# Fitting a minibinder to the helices of PA28

How do you cover a surface that is both greasy and charged? Our target, a proteasome activator PA28 C-terminal domain-containing protein, presents helices on which tyrosines, leucines and a tryptophan lie among acidic, basic and amide side chains. A binder has to bury nonpolar surface while leaving the polar groups a partner or access to water.

Here we compare mutants of a 91-residue minibinder, each with the best design so far, called the baseline. All structures and binding outcomes are a model's predictions, and none has been measured.

Target sequence: SSLQAPLDIPIPDPPSEEEVRRQARLTVARPIAPKCGFIVSNERIAQLLGLVKPEIFAFRETMVNVTCWIHHLIPKIEDGNDFGVAIQEKILERIAAVQKKMDELLPNINKYLSERGDAVAKASKETHVMNYRSLVHEKDRDMFQEARVILLDIRSLYTELYDVINKNLDKVTNPKGEEKSSMY

Starting binder: MNKKVLKLLFEAVDELIKKYKEKGKSSEISDANLIMLGFKIMGGNKMSAQYIDKLIDDPEDRELLKKVADKNYSDEEKEKFLKELLKRLKN

Co-folded model of the target and the binder:
């Protein structure tokens, strides 16, 4: 899937010595000319964020239903199922932890866009200082990694929920049934 | 979605994972995506049809899953679609 795309985002090549020499001759008449072209938006980051946002929305909708299902479909505490209570509490805690990371992502996206814009402006103004271009790519890498980690966390939680549901499906459809250790 | 439909839905997810394992298309990522599809259908996600098209190869399996994902069908109708899907997957 696109989640397996390379994490390294290419850094544009520096201007050739010929381009530097040509621009030096022109600089007296013109204040600024980017040698490697404009630093454009990162299409791979835009594609990844386009994948992440729908998954966050789907996750929030799904977890409302799953939480309801945990409270109403899995056998109640009054049935003496201490293992069921422990599993319910751990799952709800895991859901909350993933939701917290998701709540942080939107402000982090806004911060990324702002800081990347500042970094691009500086890199465009100081075209021969490769550290400014490297800073743009470091911010792209950080954003890519954060979004990827959130998708992996969502996937891991869904897989854990699936395992719990499959091991306990008989209890969900027959709530007065015998307790089974397969719940773990 | 009622308990019977949910049971059948996740049985269908399990059978889809087995089917694609037999075809050599199974991985941890692909299995997780099928599991996530099950939860998206359960949760009524409006983009379920797009996920089904992306993940499910067989056109008849796609149509049955899309009917299960369509909020306009009753739970009794969704049960019938899932039983038909399971019959196809177990053959």
């Amino acid at each position: 899937s696109s989640l397996q795309a390379p994490l390294d985002i290419p850094i544009p090549d520096p201007p050739s010595e010929e381009e530097v020499r040509r621009q030096a001759r022109l600089t007296v008449a013109r204040p600024i000319a980017p040698k490697c072209g404009f630093i454009v938006s990162n299409e791979r980051i835009a594609q990844l964020l386009g994948l992440v946002k729908p998954e966050i929305f789907a996750f929030r909708e799904t977890m409302v239903n799953v939480t309801c299902w945990i409270h109403h479909l899995i056998p109640k505490i009054e049935d003496g199922n201490d293992f069921g209570v422990a599993i319910q509490e751990k799952i709800l805690e895991r859901i909350a932890a993933v939701q917290k990371k998701m709540d942080e992502l939107l402000p982090n996206i806004n911060k990324y866009l702002s800081e990347r814009g500042d970094a691009v402006a500086k890199a465009s103004k100081e075209t021969h200082v490769m550290n400014y271009r490297s800073l743009v790519h470091e911010k792209d890498r950080d954003m890519f990694q954060e979004a990827r980690v959130i998708l992996l966390d969502i996937r891991s939680l869904y897989t854990e929920l699936y395992d719990v549901i499959n091991k306990n499906l008989d209890k969900v459809t027959n709530p007065k049934g015998e307790e089974k250790s397969s719940m773990y | 979605m009622n308990k019977k439909v949910l049971k059948l839905l996740f049985e269908a997810v399990d059978e889809l994972i087995k089917k694609y394992k037999e075809k050599g298309k199974s991985s941890e990522i692909s299995d997780a995506n099928l599991i996530m599809l099950g939860f998206k259908i359960m949760g009524g996600n409006k983009m379920s049809a797009q996920y089904i098209d992306k993940l499910i190869d067989d056109p008849e399996d796609r149509e049955l899953l899309k009917k299960v994902a369509d909020k306009n069908y009753s739970d009794e109708e969704k049960e019938k679609f899932l039983k038909e899907l399971l019959k196809r997957l177990k053959n």

## The middle of helix 2

The first mutant is Met36Val, in the binder's helix 2, where methionine rests against target Arg155 and Tyr158. Predicted binding is essentially unchanged, and the baseline keeps methionine. In a shifted pose, valine touches Tyr158 but not Arg155, suggesting that the longer reach is dispensable.

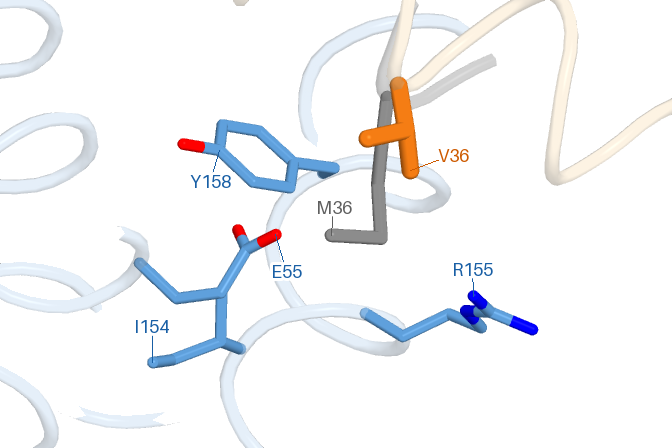
Met36Val near target Arg155 and Tyr158, with the old side chain gray, the new one orange and target residues blue. These views use one predicted model apiece and draw its polar contacts as dashes; the description keeps to bonds found in a majority of the models.

One turn along, Lys40Tyr replaces a lysine that forms a salt bridge with target Glu55 and touches Ala58. The modelled interaction gets stronger, so Tyr40 joins the baseline. Tyrosine keeps both partners, now through a hydrogen bond in the case of Glu55. Its rigid ring may offer a better packing surface than a flexible lysine.

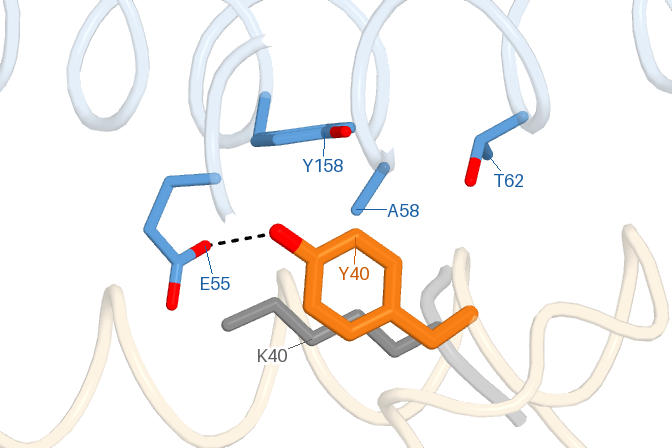
Lys40Tyr beside target Glu55 and Ala58.

Next door, Phe39Thr changes a ring nestled among target Val66, Tyr158, Leu161, Tyr162 and Ile165. This mutant is predicted to bind far more weakly, and Phe39 stays. The binder can no longer be placed reliably, probably because small, polar threonine cannot fill that hydrophobic pocket.

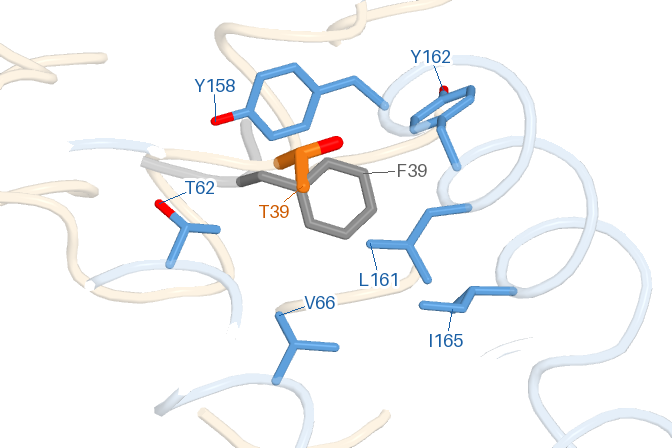
Phe39Thr among target Val66, Tyr158, Leu161 and Tyr162.

## Helix 1 and the periphery

In binder helix 1, Leu6Val shortens a side chain that leans on target Trp69. The predicted effect is positive, and Val6 is carried forward. Valine still meets Trp69, but the binder shifts: its Ile29 reaches target Leu7, while its Val13 leaves target Tyr162. The smaller residue may let the helices settle more comfortably.

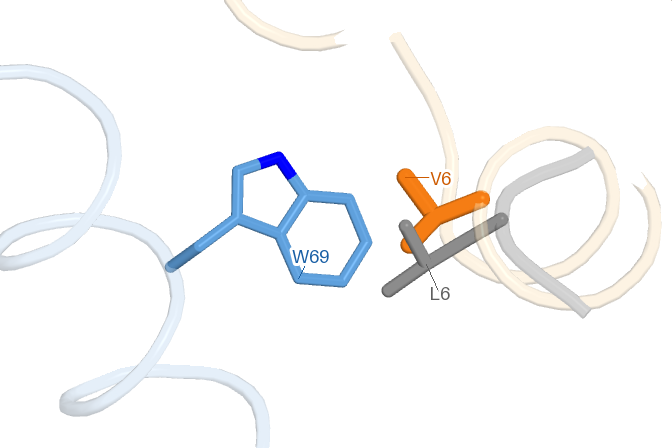
Leu6Val next to target Trp69.

Ser27Asp/Lys54Ile changes a loop serine with no steady partner on the target and a helix 3 lysine that grazes target Ser2 and Leu3. Predicted binding is much stronger, and both replacements enter the baseline.

Neither new residue holds a target contact. Elsewhere, binder Lys7 gains a salt bridge to target Asp170, and hydrogen bonds involving backbone atoms link binder Lys3 to target Thr173 and binder Phe10 to target Tyr162. Binder Phe39 and Asn45 lose touch with target Ile165 and Ala58, respectively. Helix 1 may be better seated, but the contacts do not explain why, or which replacement matters.

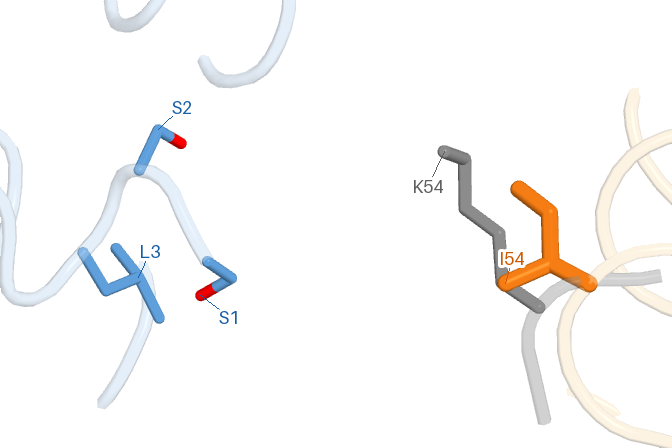
Lys54Ile with target Ser1, Ser2 and Leu3.

## The end of helix 2

Met36Lys/Gly43Ala alters the methionine lying against target Arg155 and Tyr158, plus a glycine that brushes target Asn65. The modelled interaction gets much weaker, and the pair is dropped. Lys36 forms a salt bridge with target Glu55, and Ala43 meets target Thr62 and Asn65, but the binder moves and its Lys7 loses target Thr173. Either a charge beside the hydrophobic patch or a methyl group in a tight space could be responsible.

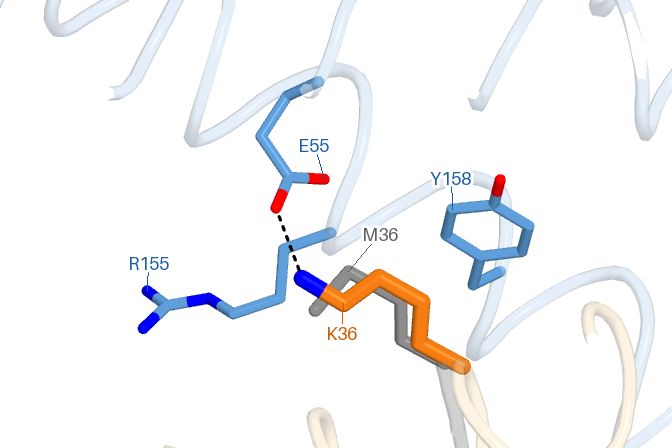
Met36Lys near target Glu55, Arg155 and Tyr158.

Lys4Trp/Gly43Gln changes the same glycine along with a helix 1 lysine that has no lasting target contact. Predicted binding is far weaker, so the baseline stands. Trp4 finds target Lys180, while Gln43 touches target Glu61 and Thr62 and hydrogen-bonds to Asn65. In the shifted pose, however, binder Lys3 and Lys7 lose their hydrogen bonds to target Thr173. Both mutants fit the idea that a side chain at position 43 displaces the binder, though neither tests it alone.

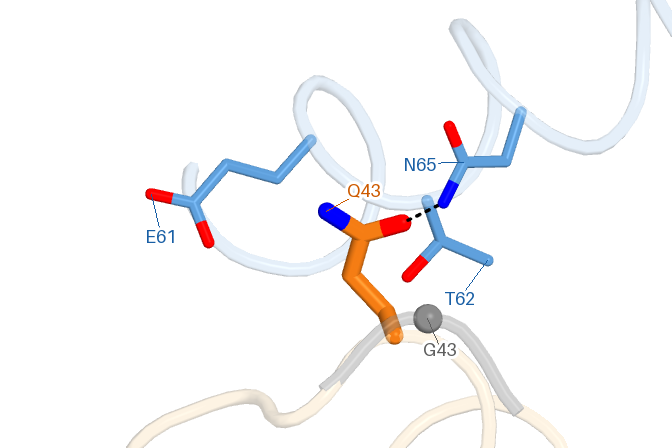
Gly43Gln with target Glu61, Thr62 and Asn65.

## The aromatic side chains and their neighbors

Phe10Trp/Asn45Ile involves a helix 1 ring that contacts target Tyr162, Ile165, Asn166 and Leu169, and a loop asparagine hydrogen-bonded to target Glu61. The pair is predicted to be harmful and is not kept. The pose changes, leaving Trp10 with only Tyr162, while Ile45 touches Glu61 without the hydrogen bond. The larger ring may fit poorly, or the lost polar contact may be the cost.

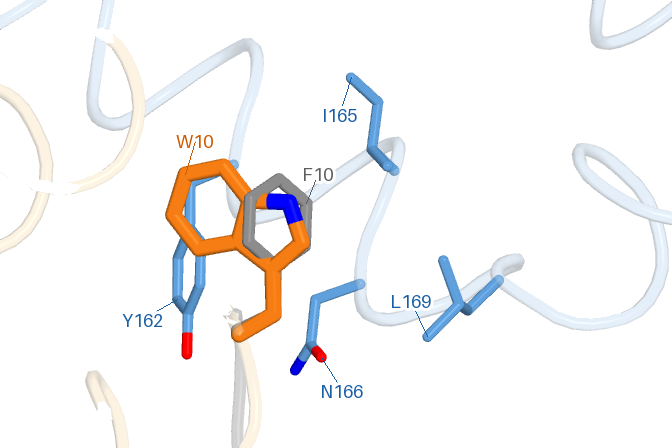
Phe10Trp among target Tyr162, Ile165, Asn166 and Leu169.

Back in helix 2, Tyr40Met replaces a tyrosine that, in this baseline, rests on target Ala58 without its earlier bond to Glu55. The predicted effect is strongly negative, and tyrosine stays. Methionine meets target Thr62 instead, and binder Lys7 and Asp14 lose hydrogen bonds to target Thr173 and Asn166, respectively. A flexible, nonpolar chain may brace the interface less well than a ring with a polar tip.

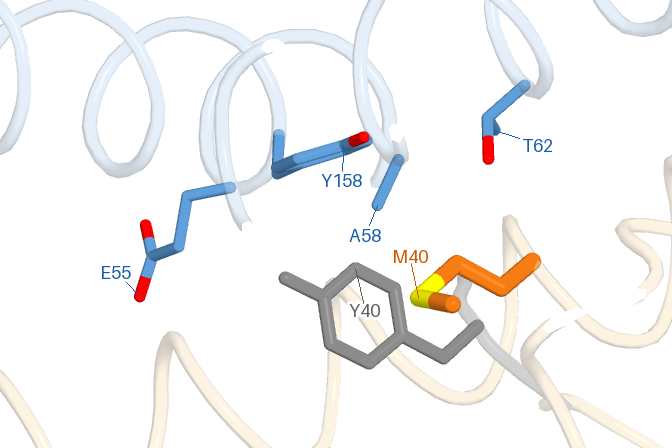
Tyr40Met near target Ala58 and Thr62.

Asn33Gln/Phe39Tyr lengthens a helix 2 asparagine that hydrogen-bonds to target Arg155, and adds a hydroxyl to the ring surrounded by target Thr62, Val66, Tyr158, Leu161 and Tyr162. The mutant is predicted to bind much more weakly and is set aside. No trustworthy arrangement of the complex emerges. Burying a hydroxyl could be costly, but the glutamine might equally be to blame.

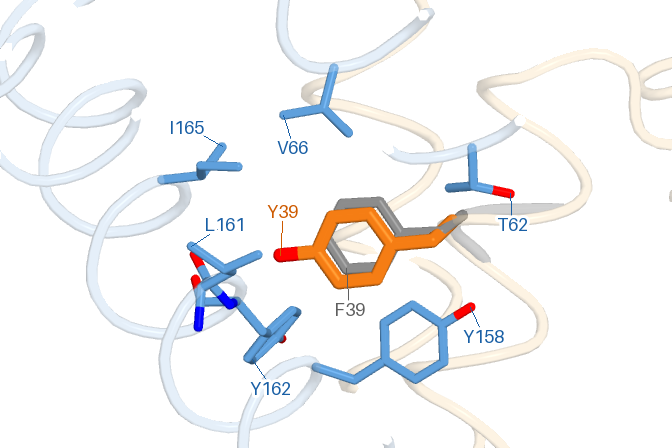
Phe39Tyr among target Thr62, Val66, Tyr158 and Leu161.

Tyr40Asn puts a small amide in place of the ring beside target Ala58. Predicted binding is weaker, so Tyr40 remains. Asparagine hydrogen-bonds to target Thr62 and Tyr158, but the binder repositions, separating its Phe39 from Thr62 and breaking the bond between its Tyr51 and target Glu55. Polar contacts may only partly make up for the ring, which would fit tyrosine outranking lysine, methionine and asparagine.

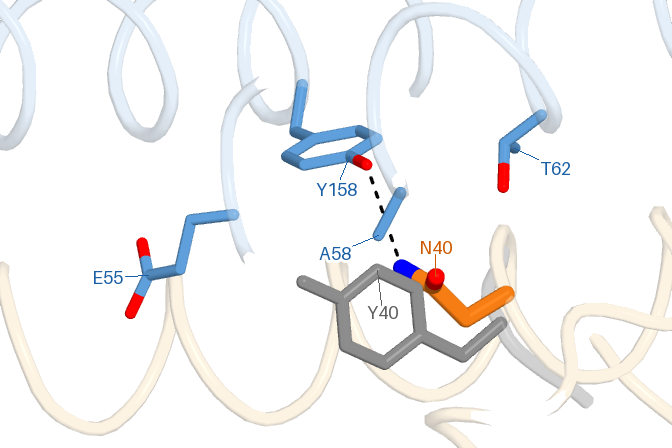
Tyr40Asn with target Ala58, Thr62 and Tyr158.

## Around target Tyr162 and Arg155

In helix 1, Phe10Arg/Asp14Leu replaces the ring lying against target Tyr162 and its neighbors, and an aspartate hydrogen-bonded to target Tyr162 and Asn166. The modelled interaction gets far weaker, and neither change is kept. The binder's position becomes uncertain. Plausibly both are mismatches, since arginine brings charge to a largely nonpolar patch and leucine's side chain cannot hydrogen-bond.

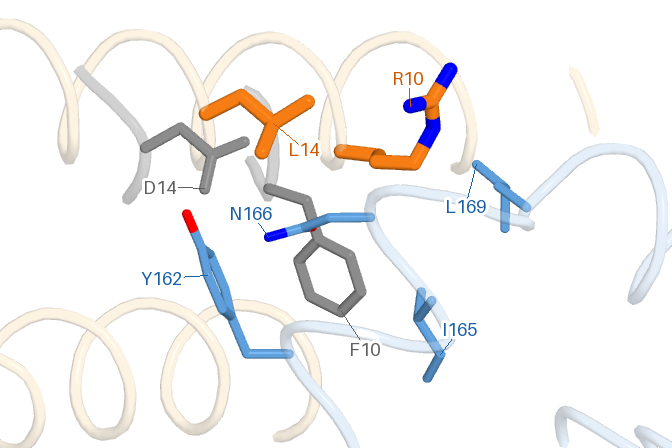
Phe10Arg/Asp14Leu near target Tyr162, Ile165, Asn166 and Leu169.

Asn33Gln now comes alone, adding a methylene to the binder amide that bonds to target Arg155. It is predicted to be very harmful, and Asn33 stays. Glutamine finds no stable partner, the pose moves, and binder Lys3 and Lys7 lose their hydrogen bonds to target Thr173. The Arg155 bond seems to depend on exact reach. Since this replacement is so damaging by itself, the earlier double mutant says little about Phe39Tyr.

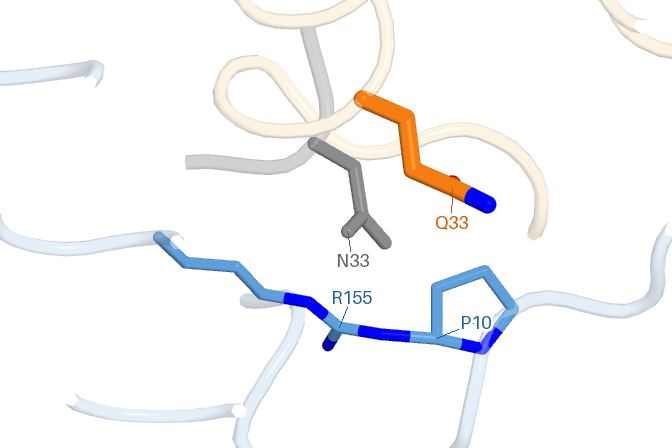
Asn33Gln with target Pro10 and Arg155.

Phe10Gly/Ala32Ile removes the ring that spans target Tyr162 to Leu169 and enlarges a helix 2 alanine touching target Arg155. Predicted binding is much weaker, leaving the baseline as it was. The model cannot settle on a placement. An emptied patch at position 10 and crowding at 32 are both reasonable explanations.

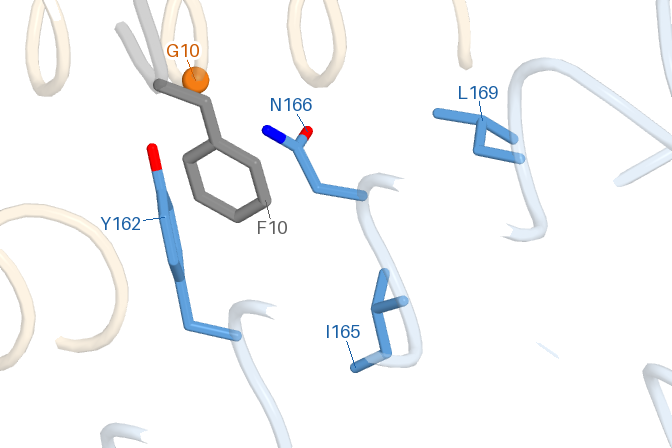
Phe10Gly beside target Tyr162, Ile165 and Leu169.

## The rim of the interface

Near the start of helix 2, Ile29Glu replaces a residue that only skims target Leu152 and Arg155. The predicted effect is negative, so isoleucine is retained. Glutamate lies against target Leu7 and forms no salt bridge with Arg155. Binder Met36 also loses that arginine, and binder Met47 loses target Pro54. The new charge may disturb local packing without earning anything in return.

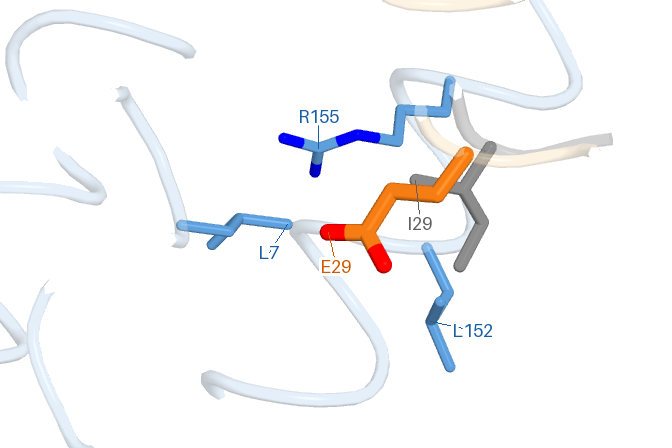
Ile29Glu near target Leu7, Leu152 and Arg155.

Lys4Ala/Asn45His changes the helix 1 lysine that lacks a steady target partner and the loop asparagine bonded to target Glu61. This mutant is predicted to bind far more weakly and is not adopted. Ala4 likewise holds no contact, while His45 touches target Ala58 and Glu61 without the hydrogen bond. The binder shifts, and its Asp14 loses the bond to target Asn166. Position 45 looks the likelier cause, though it is never changed alone.

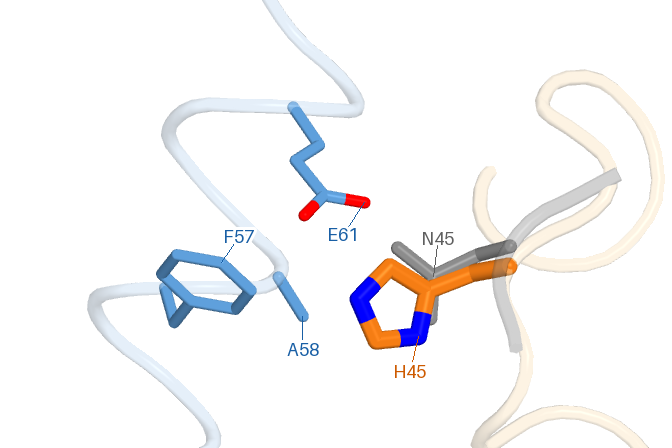
Asn45His with target Phe57, Ala58 and Glu61.

## The whole interface

The best design is Leu6Val/Ser27Asp/Lys40Tyr/Lys54Ile. It is predicted to bind much more tightly than the start, with a confidently modelled interface.

Final binder: MNKKVVKLLFEAVDELIKKYKEKGKSDEISDANLIMLGFYIMGGNKMSAQYIDILIDDPEDRELLKKVADKNYSDEEKEKFLKELLKRLKN

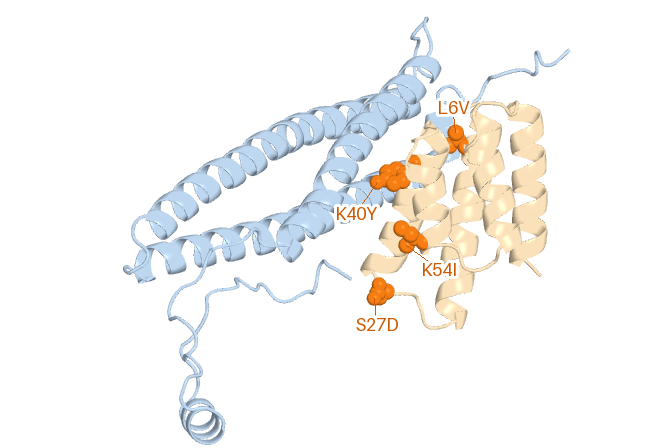
The final complex, with the target pale blue, the binder pale orange and side chains that differ from the start as orange spheres.

The predictions favor a hydrophobic center, with binder Phe39 in the pocket by target Val66 and Tyr158, and binder Phe10 against target Tyr162 and Leu169. The evidence is more direct for Phe39, since position 10 changes only in pairs. Around this center, the binder does best with tyrosine at 40, prefers valine to leucine at 6, and accepts methionine or valine at 36. Asp27 and Ile54 are favored together, apparently indirectly.

Polar contacts surround that center. Binder Asn33 suits target Arg155 far better than glutamine does. The best model also pairs binder Lys3 and Lys7 with the target's Asp170 and Thr173 region, binder Asp14 with target Tyr162 and Asn166, and binder Asn45 with target Glu61.

The predictions argue against giving up the rings at binder positions 39 and 40, lengthening Asn33 or putting glutamate at 29, and more tentatively against replacing Phe10, Gly43 or Asn45. They also favor judging the interface as a whole, because a new salt bridge or hydrogen bond often comes with losses elsewhere and weaker predicted binding.